Antibody Fv substitutions against a Brevibacillus DUF2524 family protein

The target is a DUF2524 family protein from Brevibacillus: MSKDLLEMLEELHEDKQRYVHYLEQSEKSLSQLIMTKGDAHCADTLNLLQATESEVETLQKLISYIDFKIKLLRVKEYAS

The starting binder is an antibody Fv: VH: QVQLVQSGAEVKKPGASVKVSCKAFGYNFLFYVLHWVRQAPGQGLEWVGWIFPEFEFTNYAQKFQGRVTMTRDTSISTAYMELSRLRSDDTAVYYCAREGRSPSALDIWGQGTMVTVSS VL: DIQMTQSPSSVSASVGDRVTIACRASESIRNYLNWYQQRPGKAPQLLIYAASKLQSGVPSRFSGSGSGTDFTLTINSLQPEDFATYYCQQSYQPRLTFGGGTKLEIK

Predicted structure:
């Protein structure tokens, strides 16, 4: 396995660990918002909830694409 | 050489919009998260959001949600931040900054773009 | 969001002094803490990442320490070019937050 390819896989793995960590923090925040939300809603509370939901979705998509990139590089590693 | 070059100063009236550009040189624009950070005169740094240019994935600070849009044009390695419904407290220098890899930090900063909002 | 509190807000010091700047996170951020220097009229520049690691090209008189919630930036043997504002920043959450800054002024 080339040194360059190994470094690329390590960087992607570290990226994945970072975004998985971010997703965990965002899911914690979302859970806390849901738990503290009363029956009444104000614009600020709805805005924060929407932003946090969007953040979770973005992180999930990013993680999926990082996994796809890792998979592609490992196929390339095996073939060389 | 790795650098970020931003568009020039803007003067706007309240209620208008501004679009600031940030052109990347010397690295692969698609593979690094780009942040926007602003600084009102005499004040500290305030994070606005980030964009992942490869797929145009974005994350915005709560206070800017609904007013900020971050986009890019991959053919010219350029990111954009558009802020709408401007008010006087949006007067600030707006920086773009690249997030490095492992561990992440804002390792390359643009020169900043002054946006002045006044009637 | 994680709040970052810097102290002091300003400090006066002389060339050659040793200066310590504190940064406190409202909850544990492990070592996900960065330090930036901003000279008047200039963009910020990365000094320290991962709490204690020097960015390339940063003089060895700068050092960072701490983990969890309490962090420090230390400047040994202060030089004229070190008079600037210093910011800490957490990258533990996907929404970044900065400390309020510490302005280092010549005495």
């Amino acid at each position: 396995m080339s040194k360059d390819l190994l470094e690329m896989l390590e960087e992607l793995h570290e990226d994945k660990q970072r975004y998985v960590h971010y997703l965990e923090q965002s899911e914690k925040s979302l859970s806390q918002l849901i738990m503290t939300k009363g029956d009444a809603h104000c614009a600020d509370t709805l805005n924060l909830l929407q932003a946090t939901e969007s953040e979770v979705e973005t992180l999930q998509k990013l993680i999926s694409y990082i996994d796809f990139k890792i998979k592609l590089l490992r196929v390339k590693e095996y073939a060389s | 050489q790795v650098q970020l070059v931003q568009s020039g100063a803007e003067v706007k009236k309240p209620g208008a919009s501004v679009k600031v550009s940030c052109k990347a040189f010397g690295y692969n624009f698609l593979f690094y998260v780009l942040h926007w950070v602003r600084q009102a005169p005499g004040q500290g740094l305030e994070w606005v959001g980030w964009i992942f240019p490869e797929f145009e994935f974005t994350n915005y600070a709560q206070k800017f949600q609904g007013r900020v849009t971050m986009t890019r044009d991959t053919s010219i390695s350029t990111a954009y931040m558009e802020l709408s419904r401007l008010r006087s407290d949006d007067t600030a220098v707006y920086y773009c900054a690249r997030e490095g890899r492992s561990p992440s930090a804002l390792d390359i900063w643009g020169q900043g773009t002054m946006v002045t909002v006044s009637s | 969001d994680i709040q970052m509190t810097q102290s002091p807000s300003s400090v006066s010091a002389s060339v050659g002094d040793r200066v310590t700047i504190a940064c406190r996170a409202s909850e544990s951020i492990r070592n996900y803490l960065n330090w930036y220097q901003q000279r008047p009229g200039k963009a910020p520049q990365l000094l320290i990442y991962a709490a204690s690691k020097l960015q390339s090209g940063v003089p060895s008189r700068f050092s960072g320490s701490g983990s969890g919630t309490d962090f420090t930036l230390t400047i040994n043997s202060l030089q004229p070019e070190d008079f600037a504002t210093y910011y800490c920043q957490q990258s533990y959450q996907p929404r970044l937050t900065f400390g309020g800054g510490t302005k280092l002024e010549i005495k």

The site is helical. One stretch of the target presents the charged Glu11, Asp15 and Arg18, followed by Tyr19, His21, Tyr22 and Gln25. Another runs from Asp44 to Lys69, with Glu55 leading into a largely nonpolar strip of Thr58, Leu59, Leu62 and Tyr65. CDR-H3 meets the charged group, CDR-H2 follows the strip, and CDR-L3 spans the two stretches.

Binder residues carry HC or LC for the heavy or light chain, and numbering is sequential along each chain rather than by an antibody scheme. All structures and binding changes here are computed predictions, with nothing measured at the bench. Each candidate is built on and compared with the working design, the best one up to that point.

Incorporating HC Phe55Ser is predicted to reduce affinity sharply. In the starting design this CDR-H2 phenylalanine lies against target Tyr65, and with serine the antibody can no longer be placed reliably on the target. A small polar side chain probably cannot replace the nonpolar surface that covered the tyrosine.

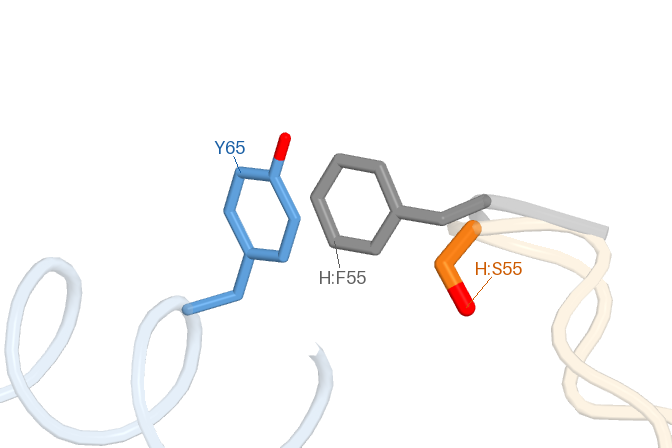
HC Phe55Ser beside target Tyr65, with the variant laid onto the earlier pose, the old side chain in gray, the new one in orange and the target residue in blue. In every panel, a dashed line is a polar contact in that particular model; a bond that most other predictions lack is treated as absent in the text.

Basically, LC Tyr92Leu pushes predicted binding far downward. The CDR-L3 tyrosine rests against target His21 and Gln25 and makes a backbone hydrogen bond to His21. The leucine variant has no dependable bound arrangement. Since leucine has the same backbone groups, the likelier problem is the loss of the flat, hydroxyl-bearing ring.

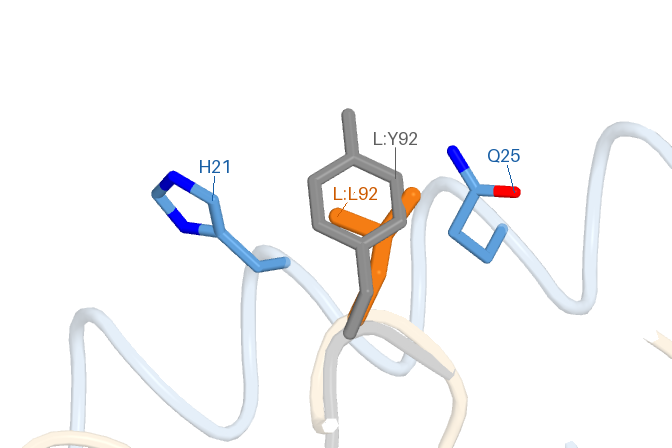
LC Tyr92Leu with target His21 and Gln25.

Think of HC Phe55Leu as an upgrade to modelled binding. Leucine sits against target Tyr65 as phenylalanine did, and elsewhere the framework residue HC Gln62 gains a hydrogen bond to the backbone of target Asp44. The position seems to need hydrophobic bulk without needing a ring, and leucine may let the Fv settle a little differently. This becomes the working design.

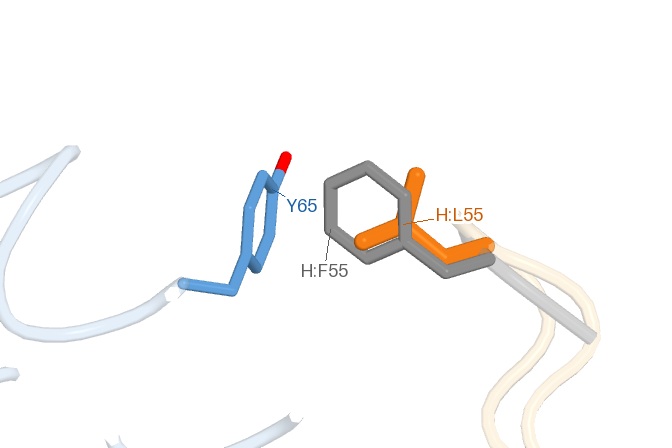
HC Phe55Leu with target Tyr65.

For LC Pro94Val together with LC Arg95Tyr, the computed verdict is a heavy loss. In CDR-L3, the proline nestles among target Tyr22, Glu55 and Leu59, while the arginine hydrogen-bonds to target Thr52 and forms a salt bridge with Glu55. With both replaced, the complex cannot be modelled with confidence. Valine relaxes a backbone constraint and tyrosine removes a positive charge, so either could be responsible.

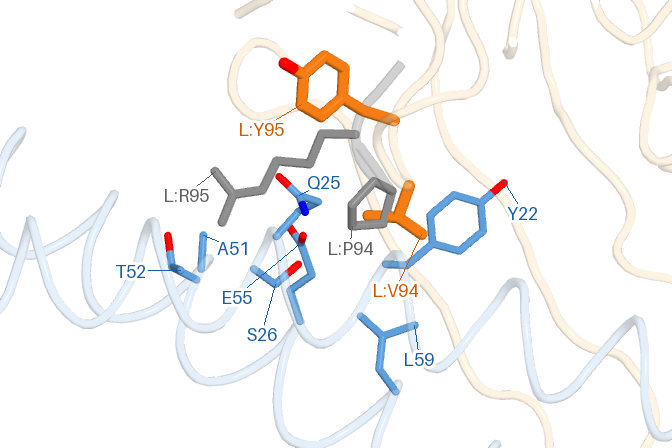
LC Pro94Val and LC Arg95Tyr among target residues including Tyr22, Thr52, Glu55 and Leu59.

The LC Gln93Ser substitution reduces predicted affinity for the target. This CDR-L3 glutamine only grazes target Tyr22, Gln25 and Ser29, and serine keeps just the glancing contact with Tyr22. The shorter reach may matter, though contacts this light do not explain the loss well.

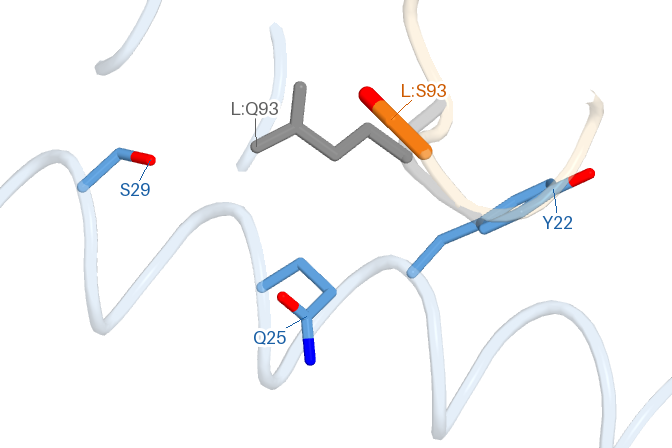
LC Gln93Ser with target Tyr22, Gln25 and Ser29.

Should HC Phe57Asp be adopted, the target is expected to be held far more weakly. The CDR-H2 ring leans on target Lys61 and Leu62, and the aspartate variant finds no convincing placement. An acid might look like a partner for the lysine, but the ring probably uses that residue's aliphatic stem along with the leucine, a surface poorly suited to a short carboxylate.

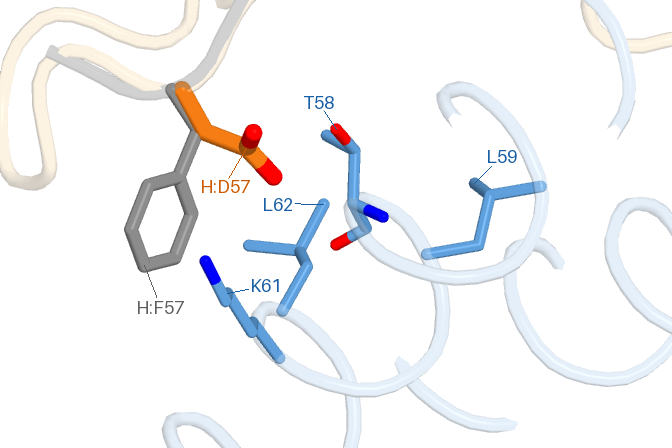
HC Phe57Asp laid onto the earlier pose, with target Thr58, Leu59, Lys61 and Leu62.

Incorporating HC Phe31Gln and HC Glu99Asp is predicted to boost affinity. In CDR-H1, the phenylalanine only brushes target Lys69, and glutamine makes no lasting contact. In CDR-H3, aspartate keeps the salt bridge that glutamate made with target Arg18, and HC Ser104 gains a hydrogen bond to the same arginine. The shorter acid may position Arg18 better, but the two substitutions arrive together and neither can take the credit from this comparison. Both enter the working design.

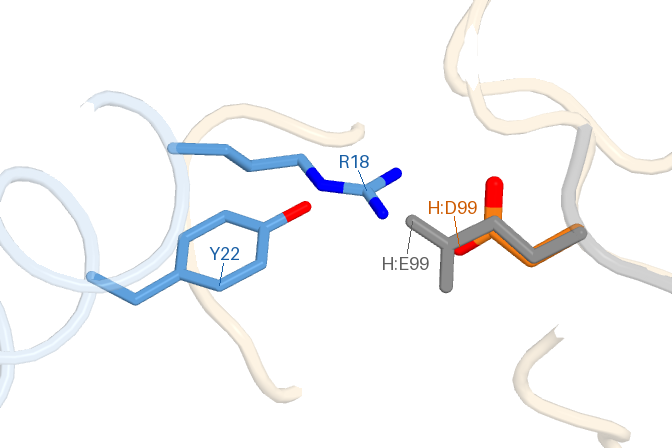
HC Glu99Asp with target Arg18 and Tyr22.

HC Arg101Asp pushes modelled binding steeply downward. This CDR-H3 arginine forms salt bridges with target Glu11 and Asp15, and with aspartate there is no trustworthy model of the complex. Reversing the charge would remove those pairings and bring an acid up to an acidic patch, so repulsion is a reasonable explanation.

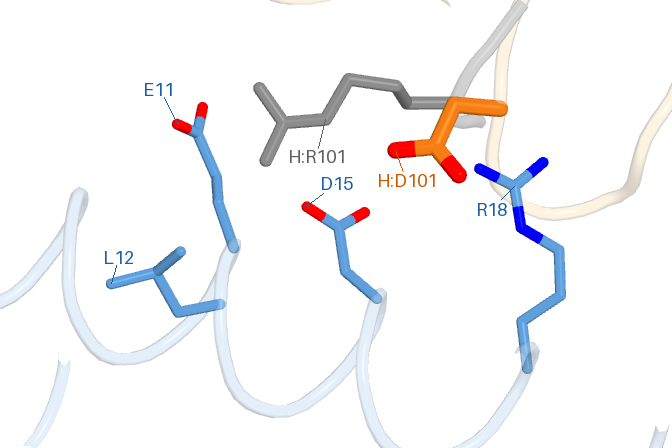
HC Arg101Asp laid onto the earlier pose, with target Glu11, Leu12, Asp15 and Arg18.

Think of HC Leu55Glu as a severe downgrade to predicted binding. Leucine covers target Tyr65, whereas glutamate leaves the placement of the antibody uncertain. Glutamate has enough length to reach, so size alone is unlikely to be the issue. Taken with serine, phenylalanine and leucine, it suggests that this position needs a nonpolar side chain.

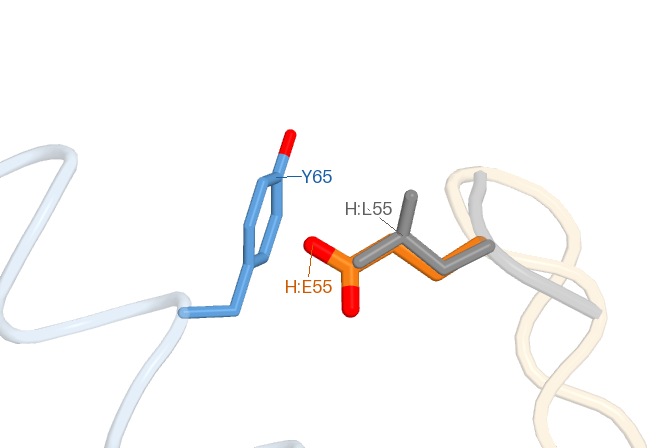
HC Leu55Glu laid onto the earlier pose, with target Tyr65.

For HC Val33Leu, the computed verdict is a gain. The CDR-H1 valine scarcely reaches target Tyr19, while leucine, one carbon longer, settles against it. The extra reach plausibly fills a gap beside the ring without burying any polar group. The working design takes on this leucine.

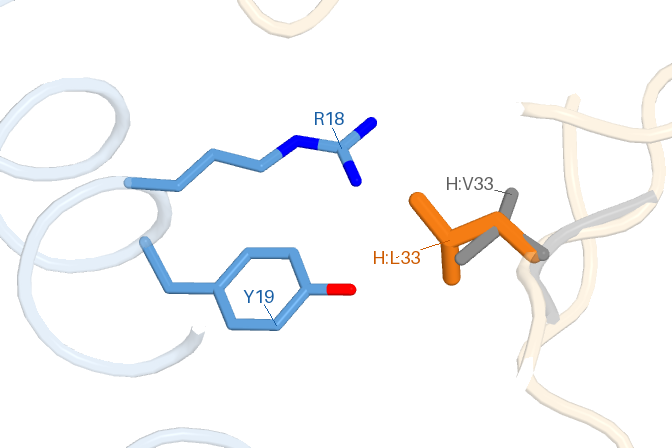
HC Val33Leu with target Arg18 and Tyr19.

The HC Ser104Phe substitution reduces expected affinity. The CDR-H3 serine hydrogen-bonds to target Arg18, and phenylalanine gives that up to lie against target Leu62. The new hydrophobic contact apparently does not repay the lost polar one, or the cost of fitting a much larger side chain.

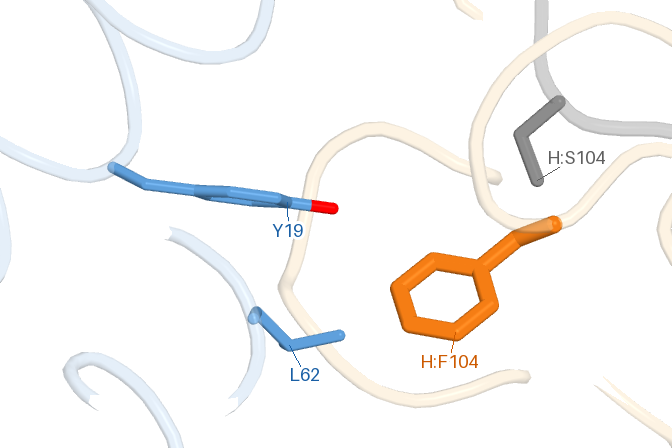
HC Ser104Phe with target Tyr19 and Leu62, the old binder laid onto the new pose.

Should HC Ser104Glu be adopted, the target is predicted to be held about equally tightly. Glutamate replaces the serine's hydrogen bond with a salt bridge to target Arg18 and lies alongside it, but HC Arg101 loses its salt bridge to target Glu11. The gain and loss may simply cancel, and the working design keeps serine.

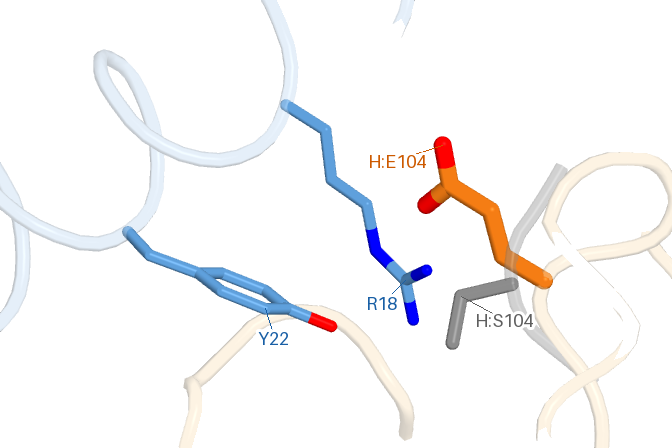
HC Ser104Glu with target Arg18 and Tyr22.

Incorporating LC Arg30Thr leaves computed affinity essentially unaltered. The CDR-L1 arginine hydrogen-bonds to target His21, and threonine has no persistent contact with the target. That bond appears dispensable, perhaps because LC Tyr92 also engages the histidine. The arginine stays.

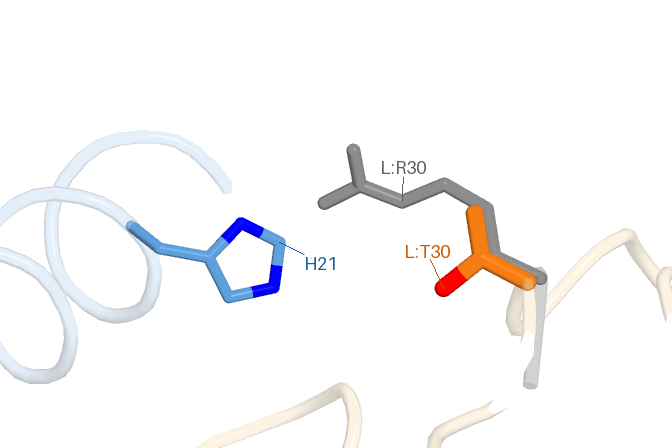
LC Arg30Thr with target His21.

Together, LC Tyr92Phe and LC Arg95Pro push predicted binding a long way down. Phenylalanine keeps the backbone hydrogen bond and close contact with target His21 but loses Gln25. Proline gives up the arginine's hold on target Thr52 and Glu55 and supplies nothing steady in return. The effects extend to the other chain, where HC Trp50 comes off target Leu59, HC Gln62 loses its bond to target Asp44, and HC Arg101 loses its bridge to target Glu11. Removing the arginine looks the more disruptive change, although neither substitution is tested alone.

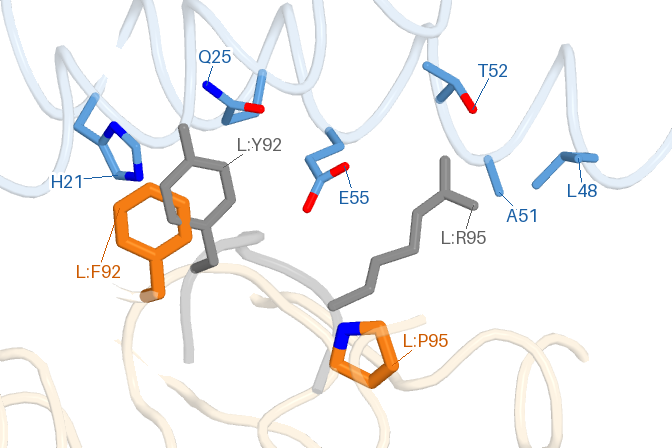
LC Tyr92Phe and LC Arg95Pro among target residues including His21, Gln25, Thr52 and Glu55.

Think of HC Asp99Glu with LC Gln93Lys as roughly neutral for modelled binding. Glutamate keeps the salt bridge to target Arg18 and adds a hydrogen bond to target Tyr22. Where the glutamine only skimmed target Tyr22 and Ser29, lysine lies along Gln25 and hydrogen-bonds to Ser29. HC Arg101 also fits more closely against target Glu11. In exchange, the hydrogen bonds from HC Ser104 to target Arg18 and from LC Arg95 to target Thr52 disappear. The contacts seem to be redistributed without net benefit, and neither substitution is carried forward.

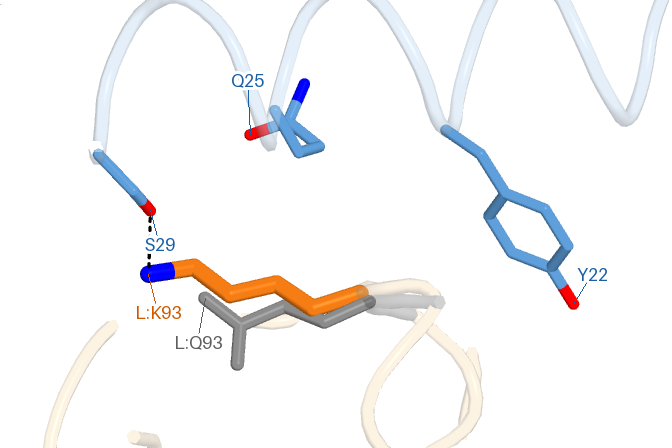
LC Gln93Lys with target Tyr22, Gln25 and Ser29.

For LC Tyr32Gln with LC Pro94Trp, the predicted verdict is a large loss. The CDR-L1 tyrosine has only a marginal contact with target His21, which glutamine does not maintain. Tryptophan still meets target Tyr22 and Glu55, even adding a hydrogen bond to the latter, but loses the proline's contact with Leu59. Meanwhile HC Trp50 parts from target Thr58 and Leu59, and HC Asn59 loses its hydrogen bond to target Glu55. The bulky indole may be wedging CDR-H2 away, though its effect cannot be separated from that of the glutamine.

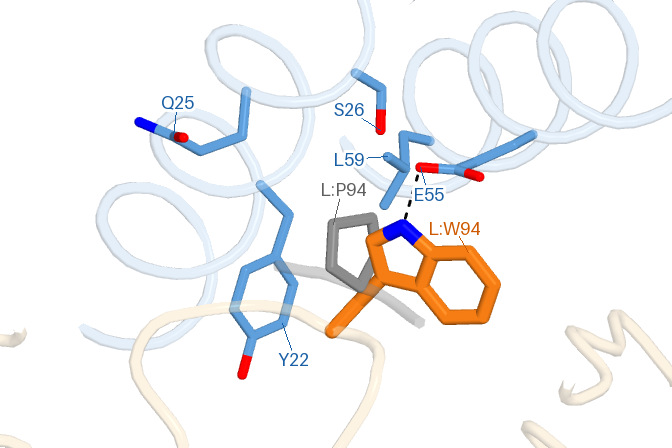
LC Pro94Trp with target Tyr22, Gln25, Ser26, Glu55 and Leu59.

The best design of the series carries HC Phe31Gln, HC Val33Leu, HC Phe55Leu and HC Glu99Asp, with the light chain unchanged. It is predicted to bind far better than the start, and its interface is modelled with confidence.

Its sequence is: VH: QVQLVQSGAEVKKPGASVKVSCKAFGYNFLQYLLHWVRQAPGQGLEWVGWIFPELEFTNYAQKFQGRVTMTRDTSISTAYMELSRLRSDDTAVYYCARDGRSPSALDIWGQGTMVTVSS VL: DIQMTQSPSSVSASVGDRVTIACRASESIRNYLNWYQQRPGKAPQLLIYAASKLQSGVPSRFSGSGSGTDFTLTINSLQPEDFATYYCQQSYQPRLTFGGGTKLEIK

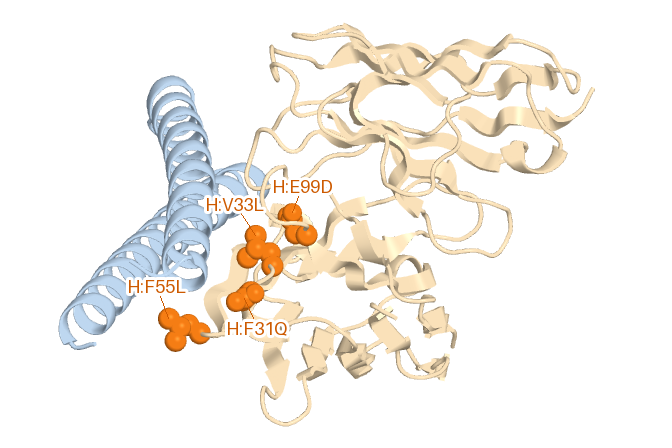
The whole final complex, with the target in pale blue, the binder in pale orange and the side chains that differ from the start as orange spheres.

Against this target, the predictions favor hydrophobic side chains along the nonpolar strip: HC Trp50 on target Thr58 and Leu59, HC Phe52 and HC Phe57 around target Leu62, and HC Leu55 on target Tyr65. They also favor leucine at HC 33, long enough to reach target Tyr19. The charged residues call for complementary partners, with HC Arg101 facing target Glu11 and Asp15, and an acid at HC 99 facing target Arg18, supported by serine or glutamate at HC 104. In CDR-L3, the favored set is LC Tyr92 against target His21 and Gln25, compact LC Pro94 by target Tyr22 and Leu59, and LC Arg95 paired with target Glu55, though the evidence for the last two comes from paired substitutions. LC 30 tolerates threonine, and LC 93 appears to prefer a long polar side chain.

The predictions argue against small polar or acidic residues on the hydrophobic strip, an acid at HC 101, a bulky ring at HC 104, and trading away the ring, proline or positive charge of CDR-L3. A new contact is not expected to help when it displaces existing ones.